The target is a bacterial MPN domain-containing protein.

Target sequence: MSQKILSFEAARVDTTLYVKDPKGQYVVASDEMIYMATRVAIERKYPQRTVINEPEIAADYFKNKLNGFEHEVFSIIFLDSQNKLIAYREMFNGTLTCASVYPREVVKAAISYNAAAVILAHNHPSGQPEPSKADEEITKCLKEALDLIDVRVLDHIIVGGNTTKSMAAMGLI

Starting minibinder sequence: GRRRRFREVAFLVLEALLERFVDKGDRLPPDDDDDENFEEAKRLFQEFIEEAENEDPDPEEVRRIARKIKRILNR

Folding the sequences together gives this model.
Amino acid sequence: MSQKILSFEAARVDTTLYVKDPKGQYVVASDEMIYMATRVAIERKYPQRTVINEPEIAADYFKNKLNGFEHEVFSIIFLDSQNKLIAYREMFNGTLTCASVYPREVVKAAISYNAAAVILAHNHPSGQPEPSKADEEITKCLKEALDLIDVRVLDHIIVGGNTTKSMAAMGLI
Amino acid sequence: GRRRRFREVAFLVLEALLERFVDKGDRLPPDDDDDENFEEAKRLFQEFIEEAENEDPDPEEVRRIARKIKRILNR
Repeated sequence: MSQKILSFEAARVDTTLYVKDPKGQYVVASDEMIYMATRVAIERKYPQRTVINEPEIAADYFKNKLNGFEHEVFSIIFLDSQNKLIAYREMFNGTLTCASVYPREVVKAAISYNAAAVILAHNHPSGQPEPSKADEEITKCLKEALDLIDVRVLDHIIVGGNTTKSMAAMGLI
Repeated sequence: GRRRRFREVAFLVLEALLERFVDKGDRLPPDDDDDENFEEAKRLFQEFIEEAENEDPDPEEVRRIARKIKRILNR
């Protein structure tokens, strides 16, 4: 029973991840470390200049960036005029309202990146990706501000665990 | 109503543009081109305010002025 590498019935892979502590010993990675690793890994799947022209790409990106947070995190993908990924930023964390999502800071970031479009996202720690009325109000506020600088809001993705909702697909944008 | 909402959004965008301009100025040593850019930006910010406060503001004119300000910021 010592080795079963070639047995397909025993090929259930142990996916436990380990990290090396300062004493050189391997300990089991915490869930937080695993989430951090996935946030980095998604950038290899969708590097800078990736064209984000399908809702599924945006949903996959945000799901992996926003999964695991125990509070709401509001984030933005900034796109150029060809819908190519310029940057991803976490803009705000905490209870999200029109007042707390600081449209001025979003406008400043869009100018700094010379963005032509953005995709908005945030997570619901509850795991329920349904948009709230406040989410609709935040989206409207940002769309109005960004429109004045010729920056399109293409979507707002709500992440609830392993599921997402597109506000554009629901007709809420 | 609608004019009040437009002014609120326009002022918010103006503040963002002004803050970016101030941040850029604090980080760069002055030169002759900076003086010309500063004076042009002042005129554009004044035009932005005037249009946003018109009785019947034109959002296309506000966007056009914002474009010019953005070009100065990205020089």

All structures here are computer models, and every effect on binding is predicted from their interfaces rather than measured.

In the first trial, the binder bearing Phe6→Lys/Val13→Leu/Ala16→Tyr/Arg63→Asn is predicted to engage the target far less tightly than the starting design, which serves as the baseline. In that design, Phe6, Val13 and Arg63 all lie against target Leu148. Val13 also meets Ala145, Arg63 forms a salt bridge with Asp147, and Ala16 rests on Arg104 and Val107. The variant cannot be placed reliably, so its contacts are unknown. Added charge and bulk in a close-fitting nonpolar patch could be responsible, but no single substitution can be blamed.

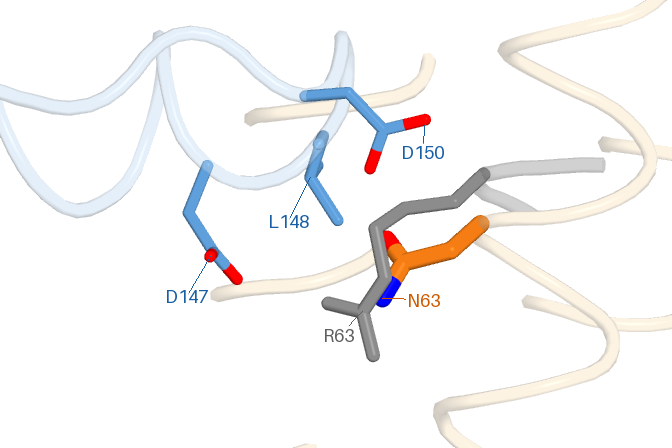
Arg63→Asn near target Asp147, Leu148 and Asp150, with the variant laid onto the earlier pose, the old side chain gray, the new one orange and target residues blue. Here and below, any dashes link polar atoms that lie close in one sampled model; some don't hold up in repeat predictions, and the text doesn't count them.

With Asp23→Glu, predicted affinity improves over the baseline. Either residue at this site on the binder's first helix forms a salt bridge with target Lys108. Glutamate is longer by a methylene group and may reach the lysine with less strain, although the contacts themselves reveal no difference. Glu23 is carried forward.

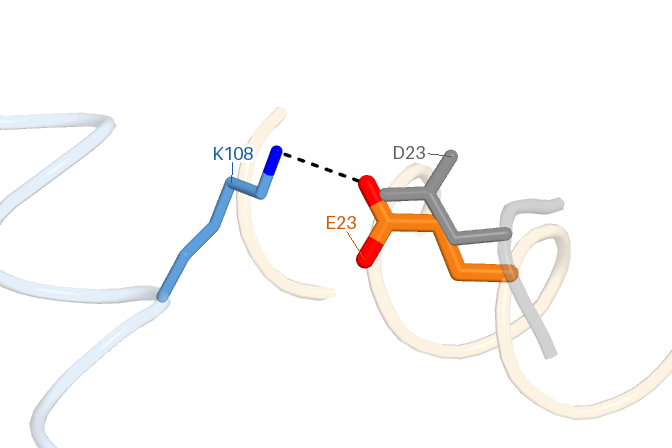
Asp23→Glu beside target Lys108.

Ala16→Gly is a predicted loss for binding. The alanine methyl group, on the first helix, sits against target Val107, whereas glycine only grazes Arg104, Val107 and Lys108. Target Arg104 also loses its contact with binder Leu12 and its salt bridge with binder Glu15. Removing the methyl probably leaves a gap and makes the helix more flexible, loosening the neighboring interactions. Ala16 stays.

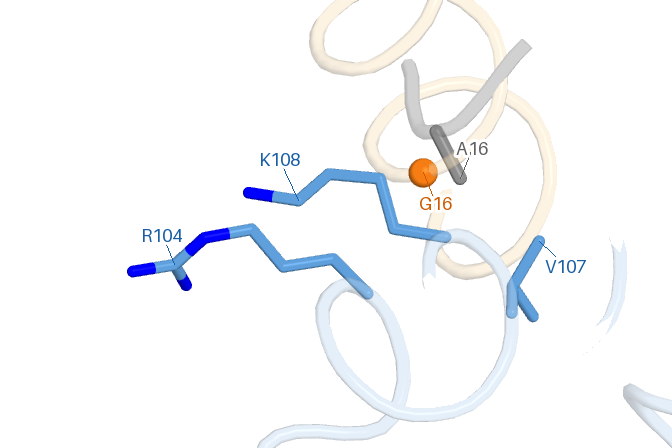
Ala16→Gly with target Arg104, Val107 and Lys108.

With Phe6→Tyr, the binder is expected to bind much less avidly than the baseline. Both rings, early in the first helix, lean on target Leu148, and binder Arg5 gains a contact with target Lys140. These contacts do not account for so large a drop. One possibility is that the added hydroxyl is partly shielded from water without finding a hydrogen-bond partner. Phe6 is kept.

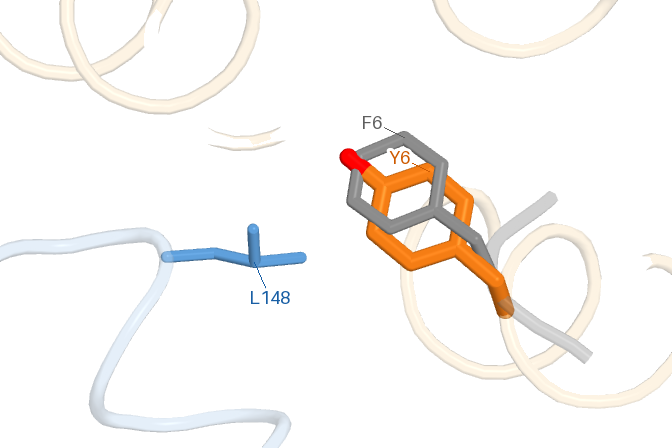
Phe6→Tyr against target Leu148.

For Asn74→His, the prediction is stronger binding than the baseline. Asparagine, near the end of the binder's third helix, scarcely reaches target Asn114. Histidine lies against that residue and hydrogen-bonds both to it and to the backbone of target Ile111. The larger imidazole ring offers polar nitrogens and a flat surface, which appear to suit this edge of the site. His74 joins Glu23 in the baseline.

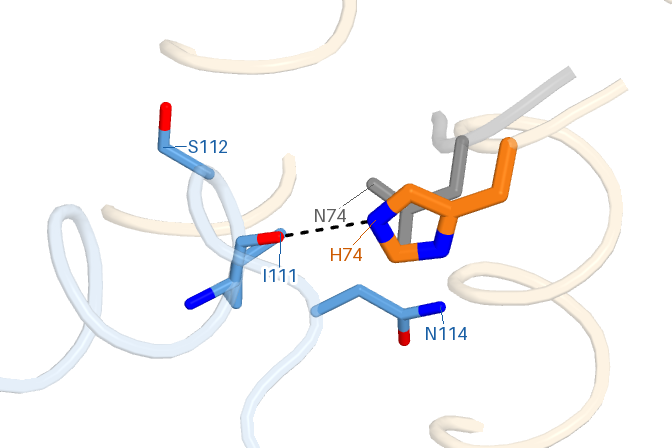
Asn74→His with target Ile111, Ser112 and Asn114.

The binder bearing Arg63→Val is predicted to hold the target less tightly than the baseline does. From the third helix, arginine runs along target Asp147 and Leu148 and pairs with the Asp147 carboxylate. Valine touches Leu148 and Asp150 but has no charge to offer. The lost salt bridge is the likely cost, suggesting that nonpolar contact alone is insufficient beside these acidic residues. The substitution is discarded.

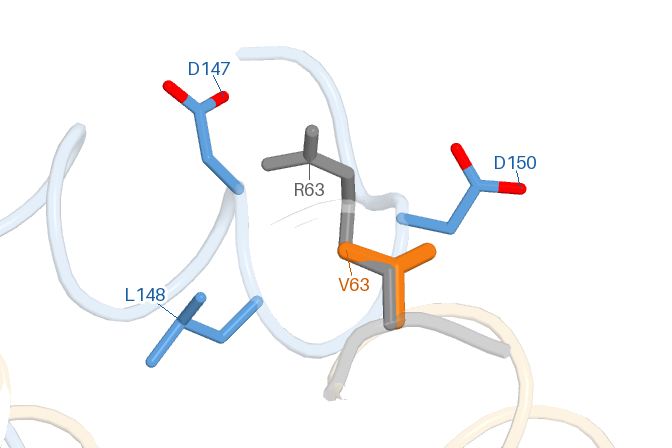
Arg63→Val with target Asp147, Leu148 and Asp150.

Computed affinity is essentially retained after Glu39→Arg. The position lies on the binder's second helix, and neither side chain makes a lasting contact with the target. Even a charge reversal seems to matter little away from the interface, and the baseline keeps Glu39.

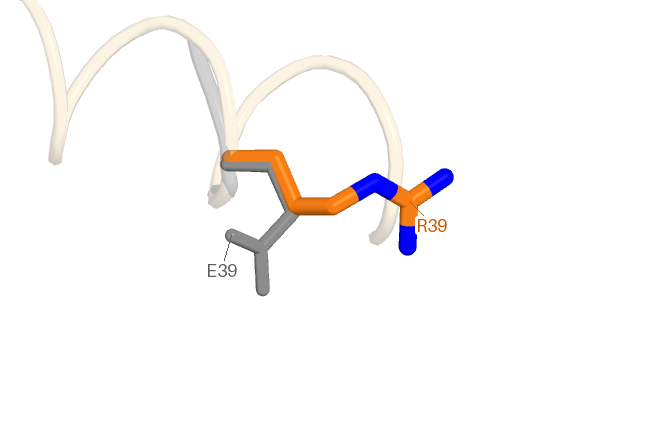
Glu39→Arg, with no target residue close enough to be drawn.

Leu12→Asn/Glu19→Asp/Glu23→Ala/Lys70→Asp is a large predicted loss for binding. In the baseline, Leu12 covers target Pro103 and Arg104, Glu19 pairs with Arg104 and Lys108, and Glu23 pairs with Lys108. On the third helix, Lys70 lies along target Ile149 and hydrogen-bonds to its backbone. The variant has no dependable modelled position on the target. Alanine cannot form a salt bridge, and aspartate cannot replace lysine as a hydrogen-bond donor, but the share of each substitution is unresolved. None is adopted from this trial.

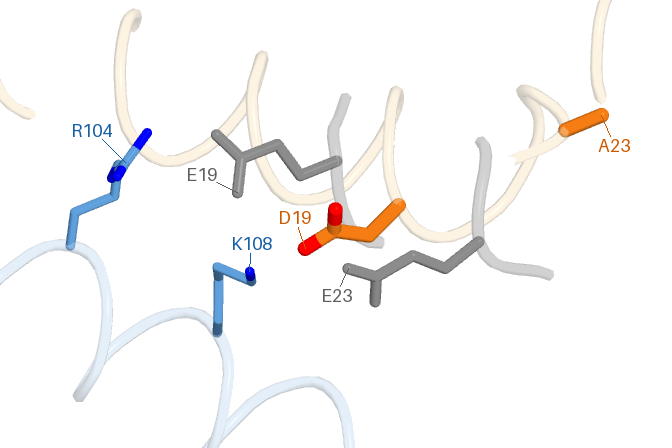
Glu19→Asp/Glu23→Ala near target Arg104 and Lys108, with the variant laid onto the earlier pose.

With Glu15→Ala, the binder may well bind about as avidly as before, according to the model. The first helix gives up the salt bridge from Glu15 to target Arg104, which alanine only brushes. Binder Glu19, already paired with that arginine, now also rests against it and may compensate. The Glu15 salt bridge thus appears dispensable, although the baseline retains it.

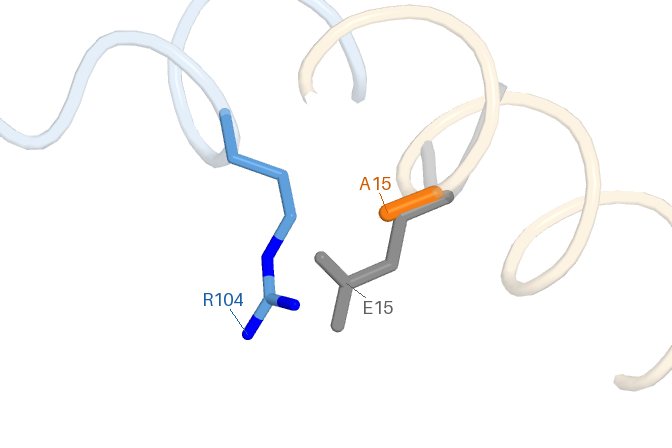
Glu15→Ala beside target Arg104.

For Val13→Phe/Glu19→Phe/Arg20→Thr/Ala66→Tyr, the prediction is much weaker binding. In the baseline, Val13 fits against target Ala145 and Leu148, and Ala66 lies just at the edge of Leu148 and Ile149. Glu19 pairs with target Arg104 and Lys108, while Arg20 stretches across Lys108, Ile111 and Ser112. No trustworthy complex emerges for the variant. Aromatic rings at 13 and 66 may crowd the interface, and the other substitutions remove charge and reach, but these effects cannot be separated. The set is rejected.

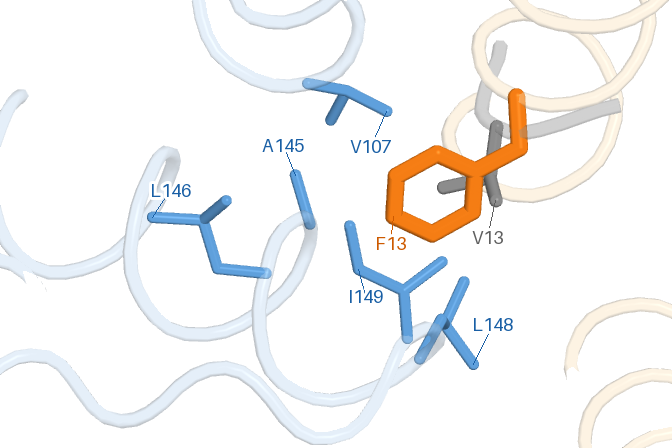
Val13→Phe among target Val107, Ala145, Leu146, Leu148 and Ile149.

The binder bearing Asp31→Ser is predicted to engage the target about as tightly as the baseline does. Residue 31 belongs to a binder loop and has no persistent target contact in either form, which probably explains the tolerance. Binder Glu19 settles against target Arg104 without evident benefit, and Asp31 remains.

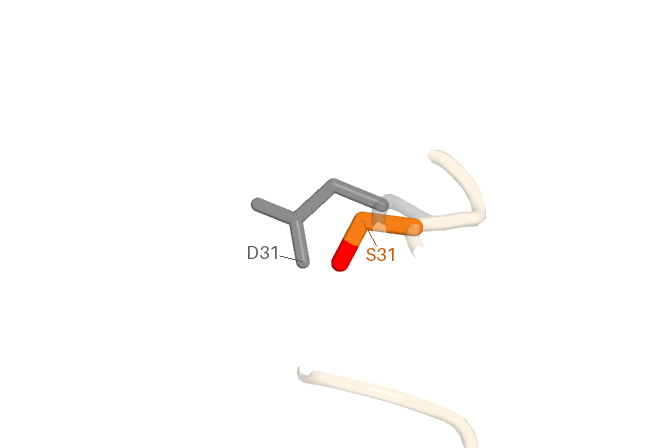
Asp31→Ser, with no target residue near enough to be shown.

Predicted affinity falls sharply below the baseline with Glu23→Arg. The salt bridge to target Lys108 disappears, and arginine finds no stable partner. A positive side chain is presumably repelled by the lysine that attracts aspartate and glutamate. Together with Asp23→Glu, this suggests that both charge and reach matter here. Glu23 is retained.

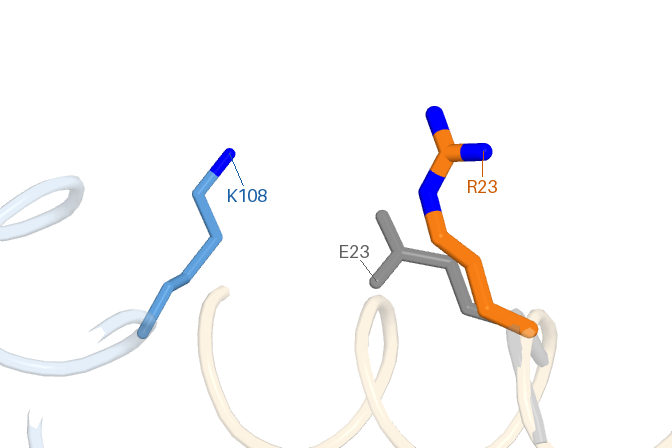
Glu23→Arg near target Lys108.

Arg5→Pro is a loss for binding in the model. Arginine, near the start of the first helix, forms a salt bridge with target Glu144, whereas proline makes no sustained contact. Proline also lacks a backbone amide hydrogen and may distort the helix, so the cost could be partly structural. A new salt bridge from binder Arg63 to target Asp150 does not make up the difference, and Arg5 stays.

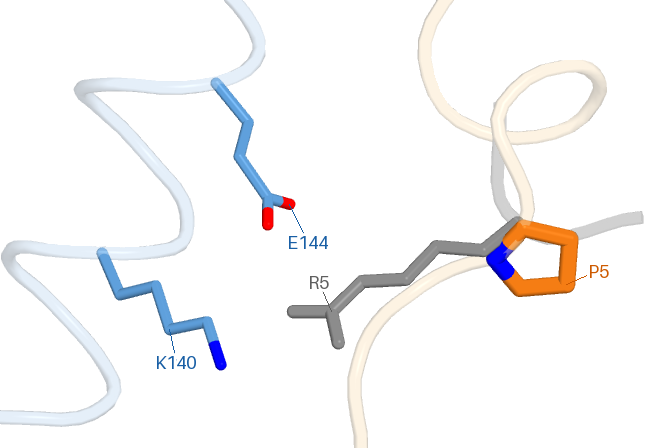
Arg5→Pro with target Lys140 and Glu144.

With Arg5→Gln/Glu15→Gln/Glu19→Asp/His74→Ser, the binder is expected to bind less avidly than the baseline. Gln5 gives up the salt bridge to target Glu144, and Gln15 touches target Arg104 without the former charge pairing. Asp19 preserves the salt bridges to Arg104 and Lys108. Ser74 loses the hydrogen bonds to target Ile111 and Asn114, and binder Arg2 comes near the like-charged target Lys140. The earlier single substitutions point toward positions 5 and 74 as likely contributors, though this trial isolates neither. The baseline is unchanged.

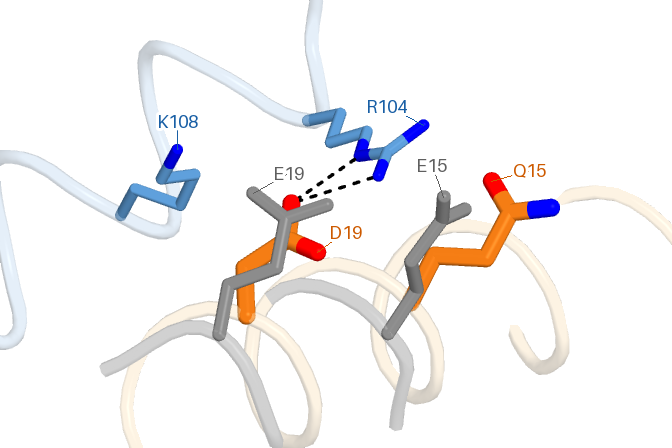
Glu19→Asp/Glu15→Gln with target Arg104 and Lys108.

For Ala16→Ser, computed binding is far weaker than that of the baseline. Serine keeps the contacts that alanine makes with target Val107 and Lys108 and adds a hydrogen bond to the backbone of Arg104, so the contacts alone do not explain the result. Burying a hydroxyl may cost more than the new bond repays. Serine, like glycine, also favors a helix less than alanine does. Ala16 is again kept.

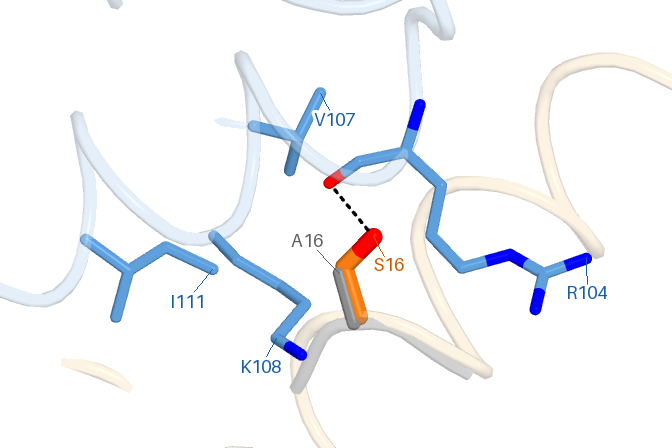
Ala16→Ser among target Arg104, Val107, Lys108 and Ile111.

The binder bearing Leu12→Gln/Glu19→Asp/Arg63→Lys/Arg67→Val is predicted to engage the target more tightly than the baseline does. Gln12 keeps the contacts of leucine with target Pro103 and Arg104 and adds a hydrogen bond to the Arg104 backbone. Asp19 maintains the salt bridges to Arg104 and Lys108 and is no longer close to the like-charged target Glu105. Binder Val13 gains contact with target Val107, and Ala16 with Arg104.

On the third helix, Lys63 still lies along target Leu148 and now pairs with both Asp147 and Asp150. Val67 exchanges the arginine's salt bridge to Asp150 for nonpolar contact with Ile149. These substitutions may be complementary, with lysine taking over the acidic partner that position 67 releases. The gain belongs to the set as a whole, especially since Glu19→Asp also occurs in variants that fare worse. All four are carried forward.

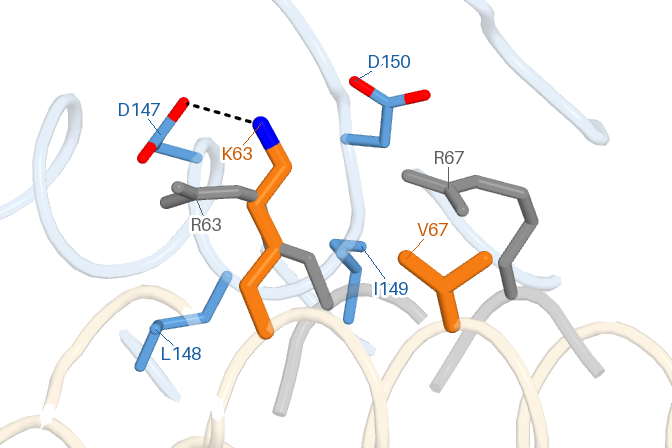
Arg63→Lys/Arg67→Val with target Asp147, Leu148, Ile149 and Asp150.

Predicted affinity is diminished relative to the new baseline by Arg4→Glu/Asp35→Glu/Val67→Arg/Lys70→Arg. Binder positions 4 and 35 have no steady contact with the target before or after. Arg67 recovers its salt bridge to target Asp150 but forfeits the contact valine makes with Ile149. Arg70 hydrogen-bonds to target Asn114 and to the backbones of Ala115 and Ile149, yet no longer lies along Ile111 and Ile149 as lysine does. Binder Lys63 also ceases to rest against Asp150, and His74 loses its hydrogen bond to Ile111. The new polar interactions may be worth less than the close fit they displace, though no substitution is tested alone. The set is not adopted.

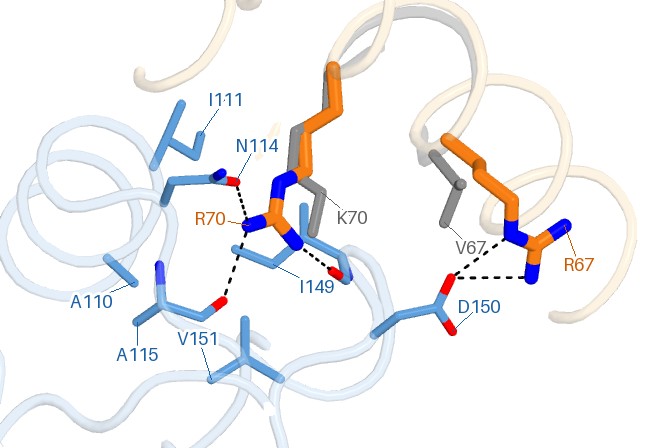
Lys70→Arg/Val67→Arg with target Ala110, Ile111, Asn114, Ala115, Ile149, Asp150 and Val151.

The best design overall therefore carries Leu12→Gln/Glu19→Asp/Asp23→Glu/Arg63→Lys/Arg67→Val/Asn74→His. Its interface is modelled with confidence, and it is predicted to bind far better than the starting design.

Final sequence: GRRRRFREVAFQVLEALLDRFVEKGDRLPPDDDDDENFEEAKRLFQEFIEEAENEDPDPEEVKRIAVKIKRILHR

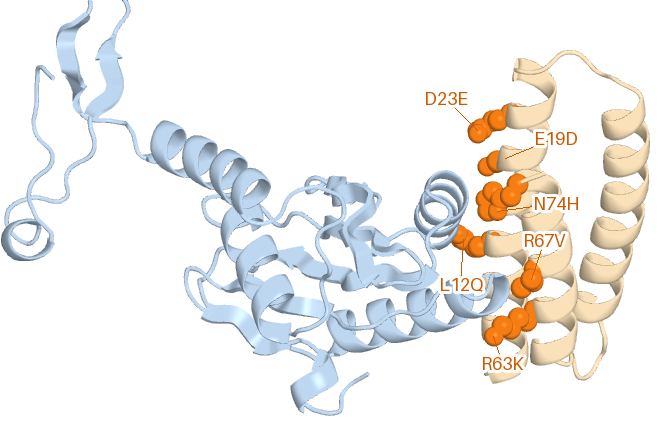
The final complex, with the target pale blue, the binder pale orange and side chains that differ from the start shown as orange spheres.

The predictions favor a binder whose first and third helices cover the nonpolar patch formed by target Val107, Ile111, Ala145, Leu148 and Ile149. Binder Phe6, Val9, Val13, Ala16, Leu17, Val62 and Val67 supply that cover. Among the residues tried, position 6 does best with phenylalanine and position 16 with alanine.

Around this center, the predictions favor matched charges. Acidic side chains at binder positions 19 and 23 meet target Arg104 and Lys108, with glutamate preferred at 23. Basic side chains at 5 and 63 meet target Glu144 and the Asp147 and Asp150 pair, respectively. His74 adds hydrogen bonds at target Ile111 and Asn114, and Lys70 combines nonpolar contact with a hydrogen bond to the Ile149 backbone. Gln12 bonds similarly to Arg104, although its benefit, like those of Asp19, Lys63 and Val67, is seen only in combination. Binder positions 15, 31 and 39 tolerate the single substitutions tried.

The models disfavor a hydroxyl at 6 or 16, glycine at 16, proline at 5, a positive charge at 23 and an uncharged side chain such as valine at 63. They also caution against introducing several bulky or charge-altering substitutions at once, and against assuming that an extra hydrogen bond will pay for a poorer nonpolar fit.